# Fitting a helical minibinder to a RelE/ParE family toxin

How can a helical protein grip a surface where greasy side chains sit among charges and backbone polar groups? Covering the nonpolar parts releases water, but any polar group buried along with them needs a new partner. That is the problem posed by this site on a bacterial type II toxin-antitoxin system RelE/ParE family toxin, which spans a strand, helices and connecting loops.

Target sequence: MNHHILFTPQALEDLAQLDTPVAKRIIEKIQWLAEHLDQIQPETLTGAFANLYKLRVGHWRILYTIDAAQSQLTIHVIAHRRNVYKT

Starting binder, 83 residues: DEERLAREAAEEARKARNPEEALRILEEKYRALFRERLEQGEKPSDEEARLFLRFASALLREMGNLSEREKSEIFLAALRLID

A model of the two together, with the target as the first chain:
């Protein structure tokens, strides 16, 4: 089942700041994730962020949440791996 | 140049009332930025595409009346234009 993709305002700004080839790769992986979400075990962040999941694309990390009832995948942050724990 | 894009996006946002007008503004900006390349059958360079996407992001940031769903759909449409 295909989830539809939402971007928060922060995620849109993050995408717009990336080099275009990187942004295209990340979008392709997010689209793949939305199509296959029922078939994978998302990687959670540790600690207090139990409902926040992480997708890895090269050196980039995409933080997202899932609302299964609405078939919704929400992208919150796109950051370089060295900055993930700072946000 | 970045400051100019942000100012232009704010001006265009005042004119747009809905998602369809936002998309029209993006299509017009795309054509204006890339007219010569389109006439030669060329795609935008990566830097030109990045400038366009930054305009799109700034436009959507200024349009507080659009939902996140509407903004997401419009931004994905902007990505398709530069593909």
């Amino acid at each position: 089942m295909n989830h539809h993709i939402l971007f928060t305002p922060q995620a849109l700004e993050d995408l717009a700041q990336l080099d275009t080839p990187v942004a295209k790769r990340i979008i392709e992986k997010i689209q793949w994730l939305a199509e296959h979400l029922d078939q994978i075990q998302p990687e959670t962040l540790t600690g207090a962020f139990a409902n926040l999941y992480k997708l890895r694309v090269g050196h980039w990390r995409i933080l997202y949440t899932i609302d299964a009832a609405q078939s919704q995948l929400t992208i919150h942050v796109i950051a370089h791996r060295r900055n993930v724990y700072k946000t | 140049d970045e400051e100019r894009l942000a100012r232009e996006a704010a001006e265009e946002a005042r004119k747009a009332r809905n998602p369809e007008e936002a998309l029209r503004i993006l299509e017009e900006k795309y054509r204006a930025l890339f007219r010569e390349r389109l006439e030669q059958g060329e795609k935008p360079s990566d830097e030109e595409a990045r400038l366009f996407l930054r305009f799109a992001s700034a436009l959507l940031r200024e349009m507080g009346n659009l939902s996140e769903r509407e903004k997401s759909e419009i931004f994905l449409a902007a990505l398709r234009l530069i593909d």

The binder meets the target with its third and fourth helices. Every structure and binding effect here is predicted by computation, not measured in a laboratory. Swaps are always in the binder, and each variant is built from and compared with the working design, the best so far.

## p.Leu76Ala

Q: Is p.Leu76Ala predicted to be an improvement or a regression in binding?

A: A regression. Leu76, on the fourth helix, rests against target Phe7 and Ile27, and with alanine the complex cannot be modelled reliably. The shorter side chain probably gives up nonpolar contact that nothing in this design makes up for.

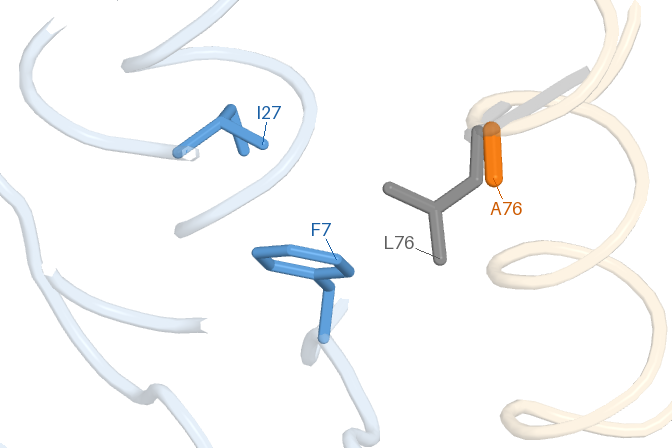
p.Leu76Ala, laid onto the earlier pose near target Phe7 and Ile27, with the old side chain gray, the new one orange and target residues blue. These views use one predicted model apiece and draw its polar contacts as dashes; a bond that most other predictions lack is treated as absent in the text.

## p.Asp46Asn

Q: What happens to predicted binding with p.Asp46Asn?

A: It likely stays put. Either residue at this third-helix position lies against target Pro21 and hydrogen-bonds through its own backbone to target Thr20. Neither contact seems to need the negative charge. Asp46 stays.

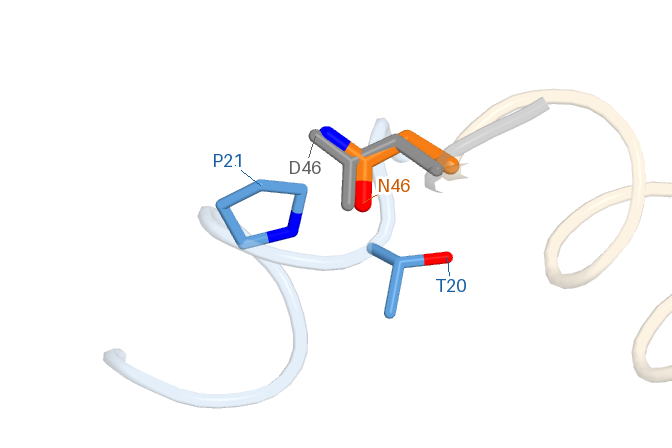
p.Asp46Asn beside target Thr20 and Pro21.

## p.Glu68Asp + p.Ser72Ala

Q: Does p.Glu68Asp + p.Ser72Ala leave modelled binding intact?

A: No, it impairs it, and no dependable pose emerges. On the fourth helix, Glu68 only grazes target residues Leu6 to Pro9, while Ser72 contacts target Leu6 and hydrogen-bonds to the backbone of target Phe7. Alanine lacks the hydroxyl for that bond, a plausible cause, though the shorter Asp68 may also contribute.

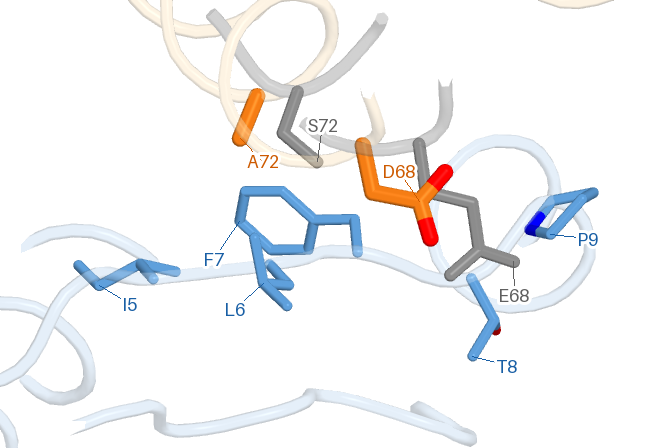
p.Glu68Asp + p.Ser72Ala along target residues Ile5 to Pro9.

## p.Phe75Ile + p.Leu79Lys

Q: Is p.Phe75Ile + p.Leu79Lys predicted to bind worse than the working design?

A: Yes, worse, and its placement becomes uncertain. From the fourth helix, Phe75 covers target Leu12 and Leu15, and Leu79 covers target Ile27. Losing a broad ring or bringing a charge to this greasy patch could each explain the result.

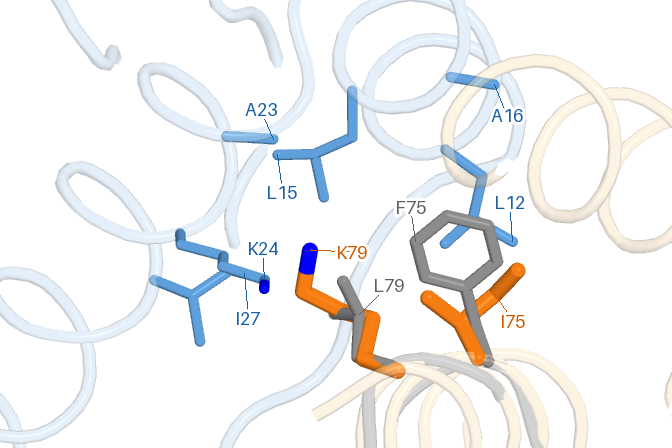
p.Phe75Ile + p.Leu79Lys, laid onto the earlier pose near target Leu12, Leu15 and Ile27.

## p.Asp46Pro + p.Ser57Lys

Q: A colleague expects p.Asp46Pro + p.Ser57Lys to bind more poorly. Do the predictions agree?

A: Yes, and they yield no trustworthy complex. Proline has no backbone NH and may disturb the bond from position 46 to target Thr20. Ser57, further along the third helix, only brushes target Leu12, Glu13 and Ala16, where lysine may be too long. Either swap could be responsible.

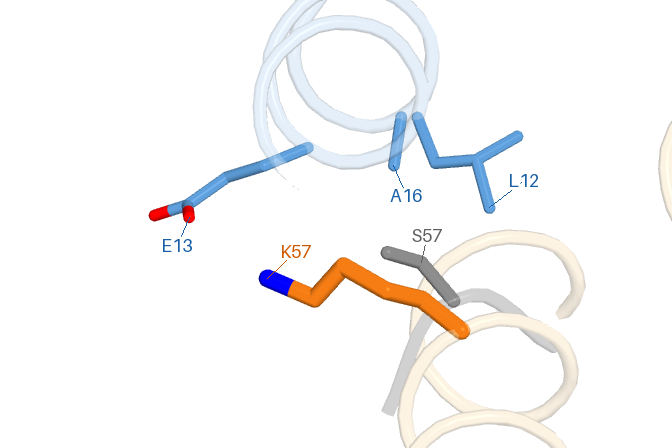
p.Ser57Lys beside target Leu12, Glu13 and Ala16.

## p.Arg54Leu

Q: For predicted binding, does p.Arg54Leu help, hurt or make no difference?

A: It hurts. Arg54, on the third helix, leans on target Ala16, and the leucine variant has no reliable pose. That contact alone does not explain the loss, since leucine suits nonpolar packing. Arginine's reach or polar tip may matter.

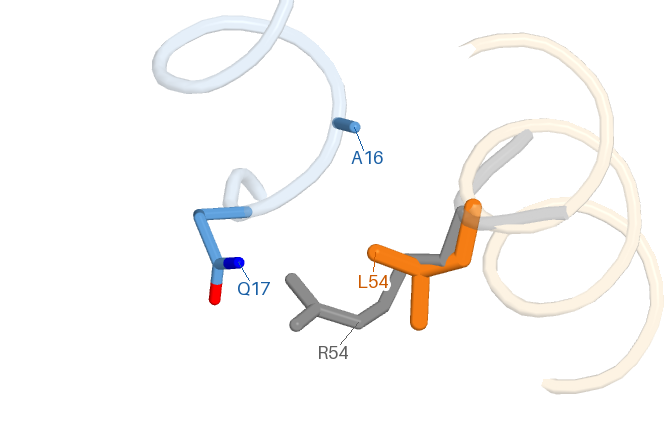
p.Arg54Leu beside target Ala16 and Gln17.

## p.Asp46Trp + p.Ser72Tyr

Q: Is p.Asp46Trp + p.Ser72Tyr a predicted improvement or regression?

A: A regression, with no well-defined docking. Large rings replace Asp46, beside target Thr20 and Pro21, and Ser72, which bonds to the backbone of target Phe7. Crowding is plausible, especially so close to the target strand, but the effects cannot be separated.

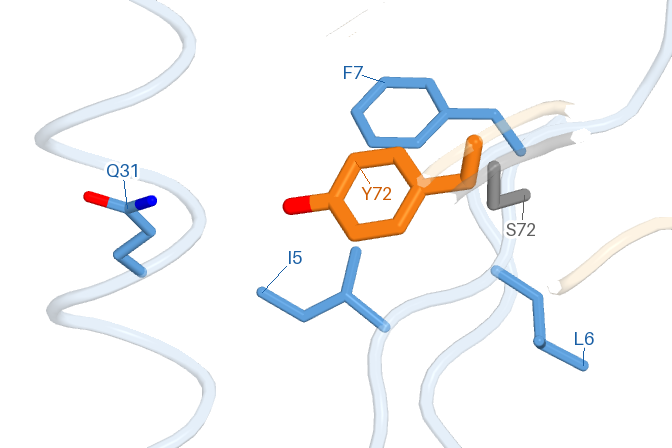
p.Ser72Tyr near target Ile5, Leu6, Phe7 and Gln31.

## p.Ser57Val

Q: What happens to computed binding with p.Ser57Val?

A: It likely goes up by a large margin. Where serine hardly reaches target Leu12, Glu13 and Ala16, valine sits snugly against them. A compact nonpolar side chain apparently fills the gap between the helices without forcing them apart. This variant becomes the working design.

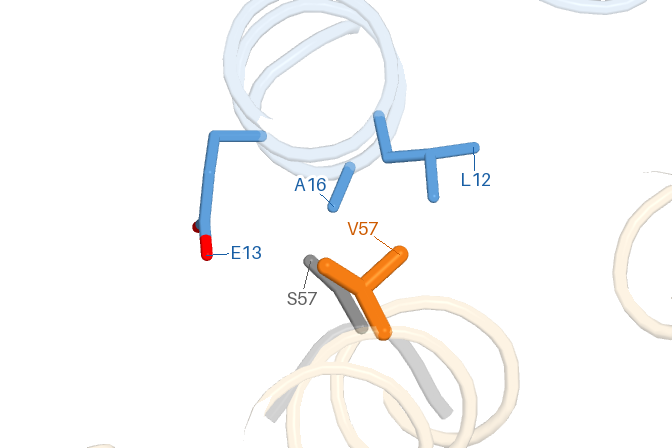
p.Ser57Val beside target Leu12, Glu13 and Ala16.

## p.Arg31Gln + p.Arg50Gln

Q: Does p.Arg31Gln + p.Arg50Gln leave predicted binding intact?

A: Yes, and it greatly improves it. On the third helix, Gln50 keeps arginine's backbone hydrogen bond to target Thr20 and adds a bond to the backbone of target Leu18. Its amide seems well suited to that loop. Binder position 31, on the second helix, makes no lasting target contact before or after, but an indirect effect cannot be excluded. Both swaps carry forward.

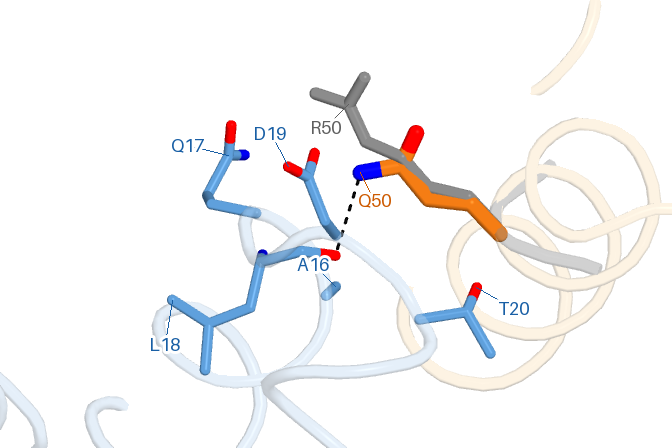
p.Arg50Gln beside target residues Ala16 to Thr20.

## p.Leu76Ser + p.Leu79Phe

Q: Is p.Leu76Ser + p.Leu79Phe computed to bind worse than the working design?

A: No, they are comparable. Ser76 nearly loses leucine's contact with target Phe7, while Phe79 spreads beyond target Ile27 to Ala23 and Lys24. Binder Phe75 picks up target Phe7, but binder Arg69 loses its hydrogen bond to target His4. Gains may offset losses, which would explain why a small residue at 76 is tolerated here. Neither swap is kept.

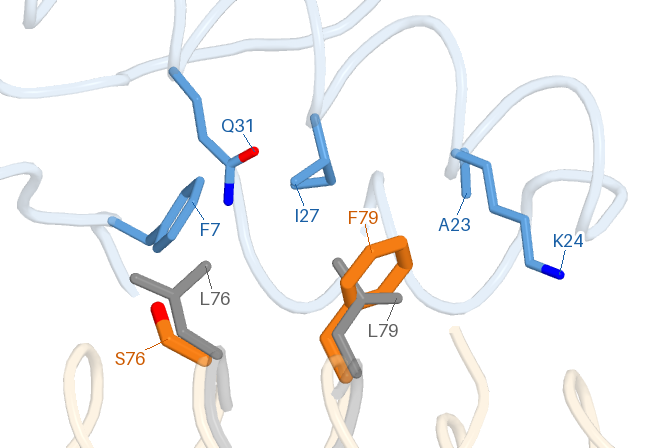
p.Leu76Ser + p.Leu79Phe near target Phe7, Ala23, Lys24 and Ile27.

## p.Glu68Gln + p.Leu79Phe

Q: A colleague expects p.Glu68Gln + p.Leu79Phe to bind more poorly. Do the predictions agree?

A: No, it is predicted to bind more strongly. Glu68 by now rests on target Phe7. Gln68 instead lies along target Leu6, Thr8 and Pro9 and hydrogen-bonds to the Phe7 backbone; unlike a carboxylate, its amide can donate such a bond. Phe79 adds target Lys24 to the Ile27 contact, and binder Phe75 gains target Phe7 and Ile27. The credit belongs to the pair, and both join the working design.

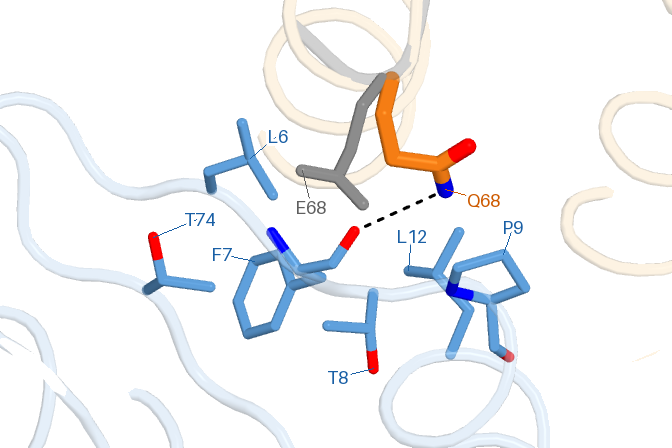
p.Glu68Gln near target Leu6, Phe7, Thr8 and Pro9.

## p.Leu53Met + p.Ile82Tyr

Q: For modelled binding, does p.Leu53Met + p.Ile82Tyr help, hurt or make no difference?

A: It hurts. On the third helix, Leu53 has no persistent target contact, and methionine only skims target Ala16. At the end of the fourth, Ile82 hydrogen-bonds through its backbone to target Lys24, whereas Tyr82 loses that bond and merely brushes target Thr20. The larger ring may displace the helix end, though Met53 could share the blame.

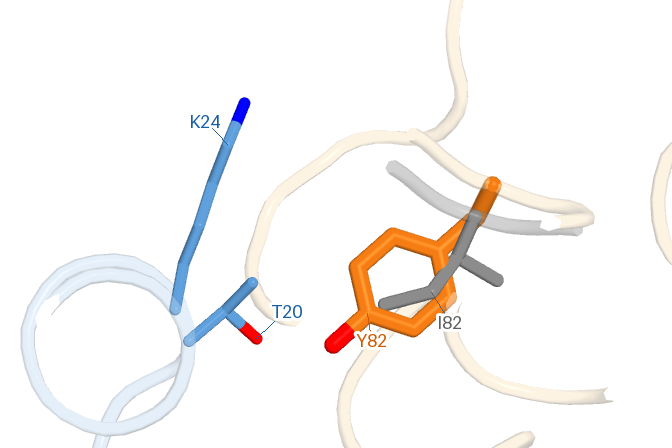
p.Ile82Tyr near target Thr20 and Lys24.

## p.Arg61His + p.Phe79Tyr

Q: Is p.Arg61His + p.Phe79Tyr a predicted improvement or regression?

A: Neither; it performs on par. His61, on the third helix, gives up arginine's salt bridge with target Glu13. Tyr79 keeps the ring against target Lys24 and Ile27 and adds a hydrogen bond to target Glu28. These changes may cancel, or both may matter little. The working design stands.

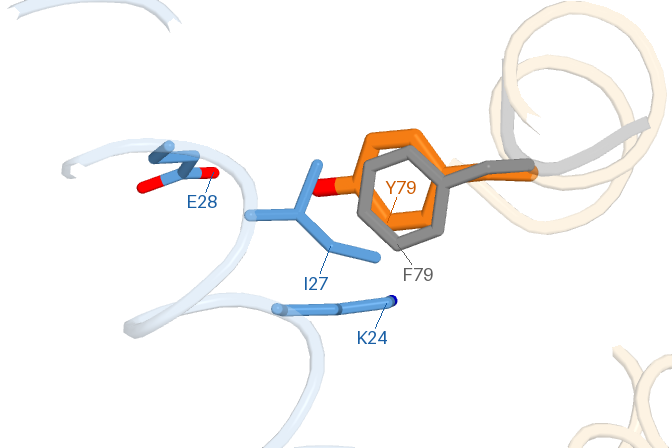
p.Phe79Tyr beside target Lys24, Ile27 and Glu28.

## p.Gln50Leu + p.Gln68Trp

Q: What happens to predicted binding with p.Gln50Leu + p.Gln68Trp?

A: It likely falls sharply. Leu50 retains the backbone bond to target Thr20 but cannot make glutamine's bond to target Leu18. Trp68 still covers target Thr8 and Pro9 but loses target Leu6 and the bond to the Phe7 backbone. Greasier side chains seem poor substitutes for these amides, although their separate costs are unknown.

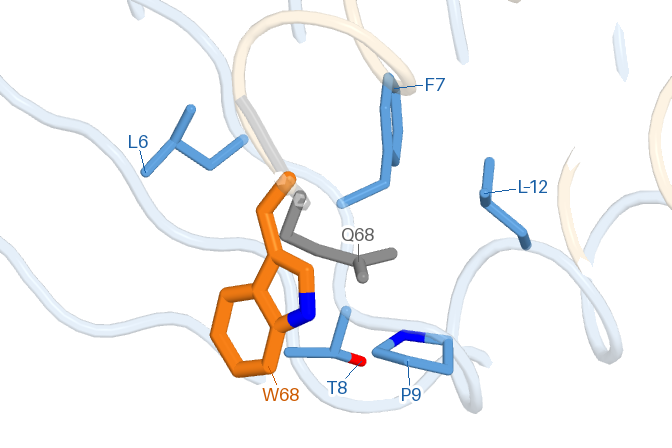
p.Gln68Trp near target residues Leu6 to Pro9 and Leu12.

## p.Arg69Tyr + p.Ser72Ala

Q: Does p.Arg69Tyr + p.Ser72Ala leave computed binding intact?

A: No, it impairs it badly. On the fourth helix, Tyr69 touches target His4 and Leu6 but lacks arginine's hydrogen bond to His4. Ala72 touches target Leu6 and Phe7 but lacks serine's bond to the Phe7 backbone. Binder Gln68 also slips off target Thr8 and Pro9. Together, the lost bonds probably help align the helix with the strand.

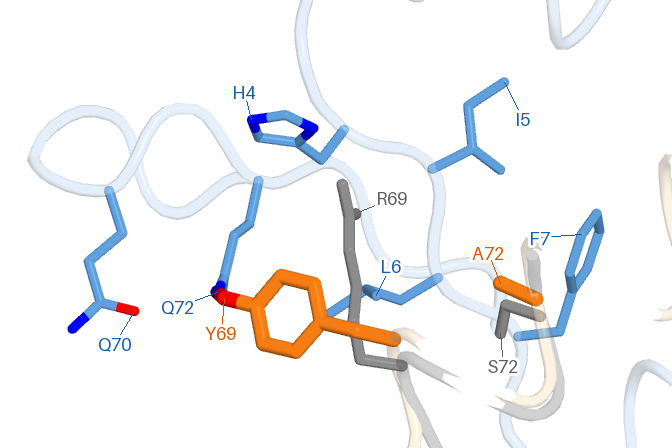
p.Arg69Tyr + p.Ser72Ala along target residues His4 to Phe7.

## p.Gln50Arg + p.Leu76Lys

Q: Is p.Gln50Arg + p.Leu76Lys predicted to bind worse than the working design?

A: Yes, much worse. Arg50 loses the hydrogen bonds to target Leu18 and Thr20. Leu76 now sits on target Ile5 and Phe7, which lysine hardly reaches, and binder Gln68 loses its bond to the Phe7 backbone. A charge beside this nonpolar patch may unsettle the helix, compounding the loss at the loop.

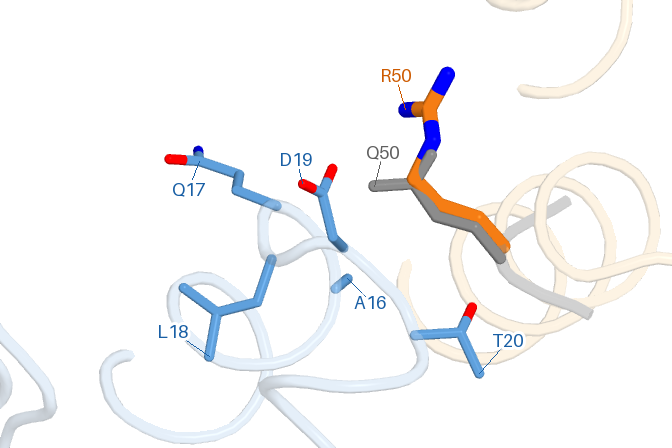
p.Gln50Arg near target residues Ala16 to Thr20.

## p.Gln50Arg + p.Leu76Val

Q: A colleague expects p.Gln50Arg + p.Leu76Val to bind more poorly. Do the predictions agree?

A: Yes, they do. Arg50 keeps the backbone bond to target Thr20 but not the bond to target Leu18. Val76 only grazes target Phe7 and Gln31, and binder Ile82 loses its bond to target Lys24. This variant differs from the previous one only at 76, so its milder decline suggests that valine is less disruptive there than lysine.

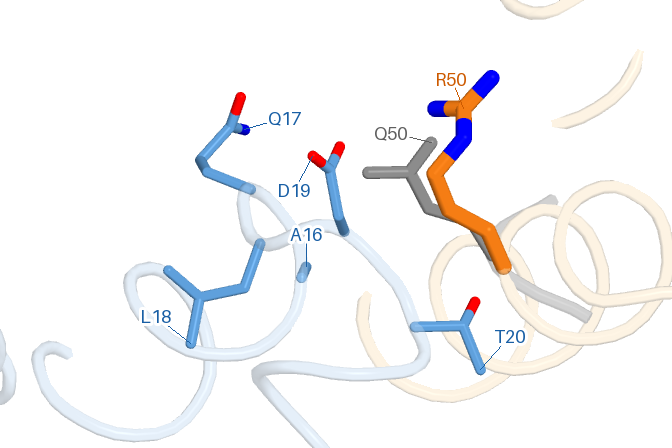
p.Gln50Arg beside target Ala16, Gln17, Leu18, Asp19 and Thr20.

## The resulting design

The best design carries p.Arg31Gln + p.Arg50Gln + p.Ser57Val + p.Glu68Gln + p.Leu79Phe. It is predicted to bind far better than the starting binder, with a confidently modelled interface.

Final sequence: DEERLAREAAEEARKARNPEEALRILEEKYQALFRERLEQGEKPSDEEAQLFLRFAVALLREMGNLSQREKSEIFLAAFRLID

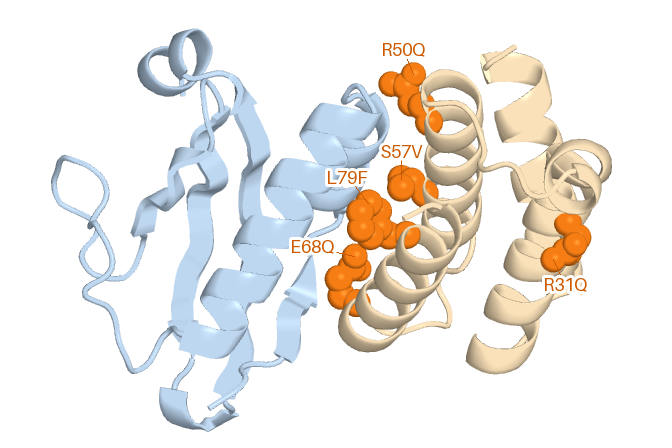
The whole final complex, with the target pale blue, the binder pale orange and side chains that differ from the start as orange spheres.

## What this target wants from a binder

The predictions favor nonpolar packing flanked by hydrogen bonds to the target's backbone. The clearest single gain is compact, nonpolar Val57 against target Leu12, Glu13 and Ala16. Phe75 covers target Phe7, Leu12, Leu15 and Ile27, Leu76 meets target Ile5 and Phe7, and position 79 suits an aromatic ring against target Lys24 and Ile27.

Among polar positions, they favor Gln50 for the backbone of target Leu18, Gln68 and small Ser72 for that of target Phe7, and Arg69 for target His4, though this evidence comes from paired swaps. Arg54 is preferred over leucine, and in the final model it hydrogen-bonds to target Gln17 and the Ala16 backbone. Position 46 accepts aspartate or asparagine, and Arg61's salt bridge appears dispensable when Tyr79 is present.

The predictions discourage trading those polar side chains for greasy ones, placing lysine at 57, 76 or 79, adding large rings at 46, 68, 72 or 82, and shrinking Leu76 without compensating contact nearby. Most of these cautions also rest on paired swaps, so they apply most firmly to the combinations tried.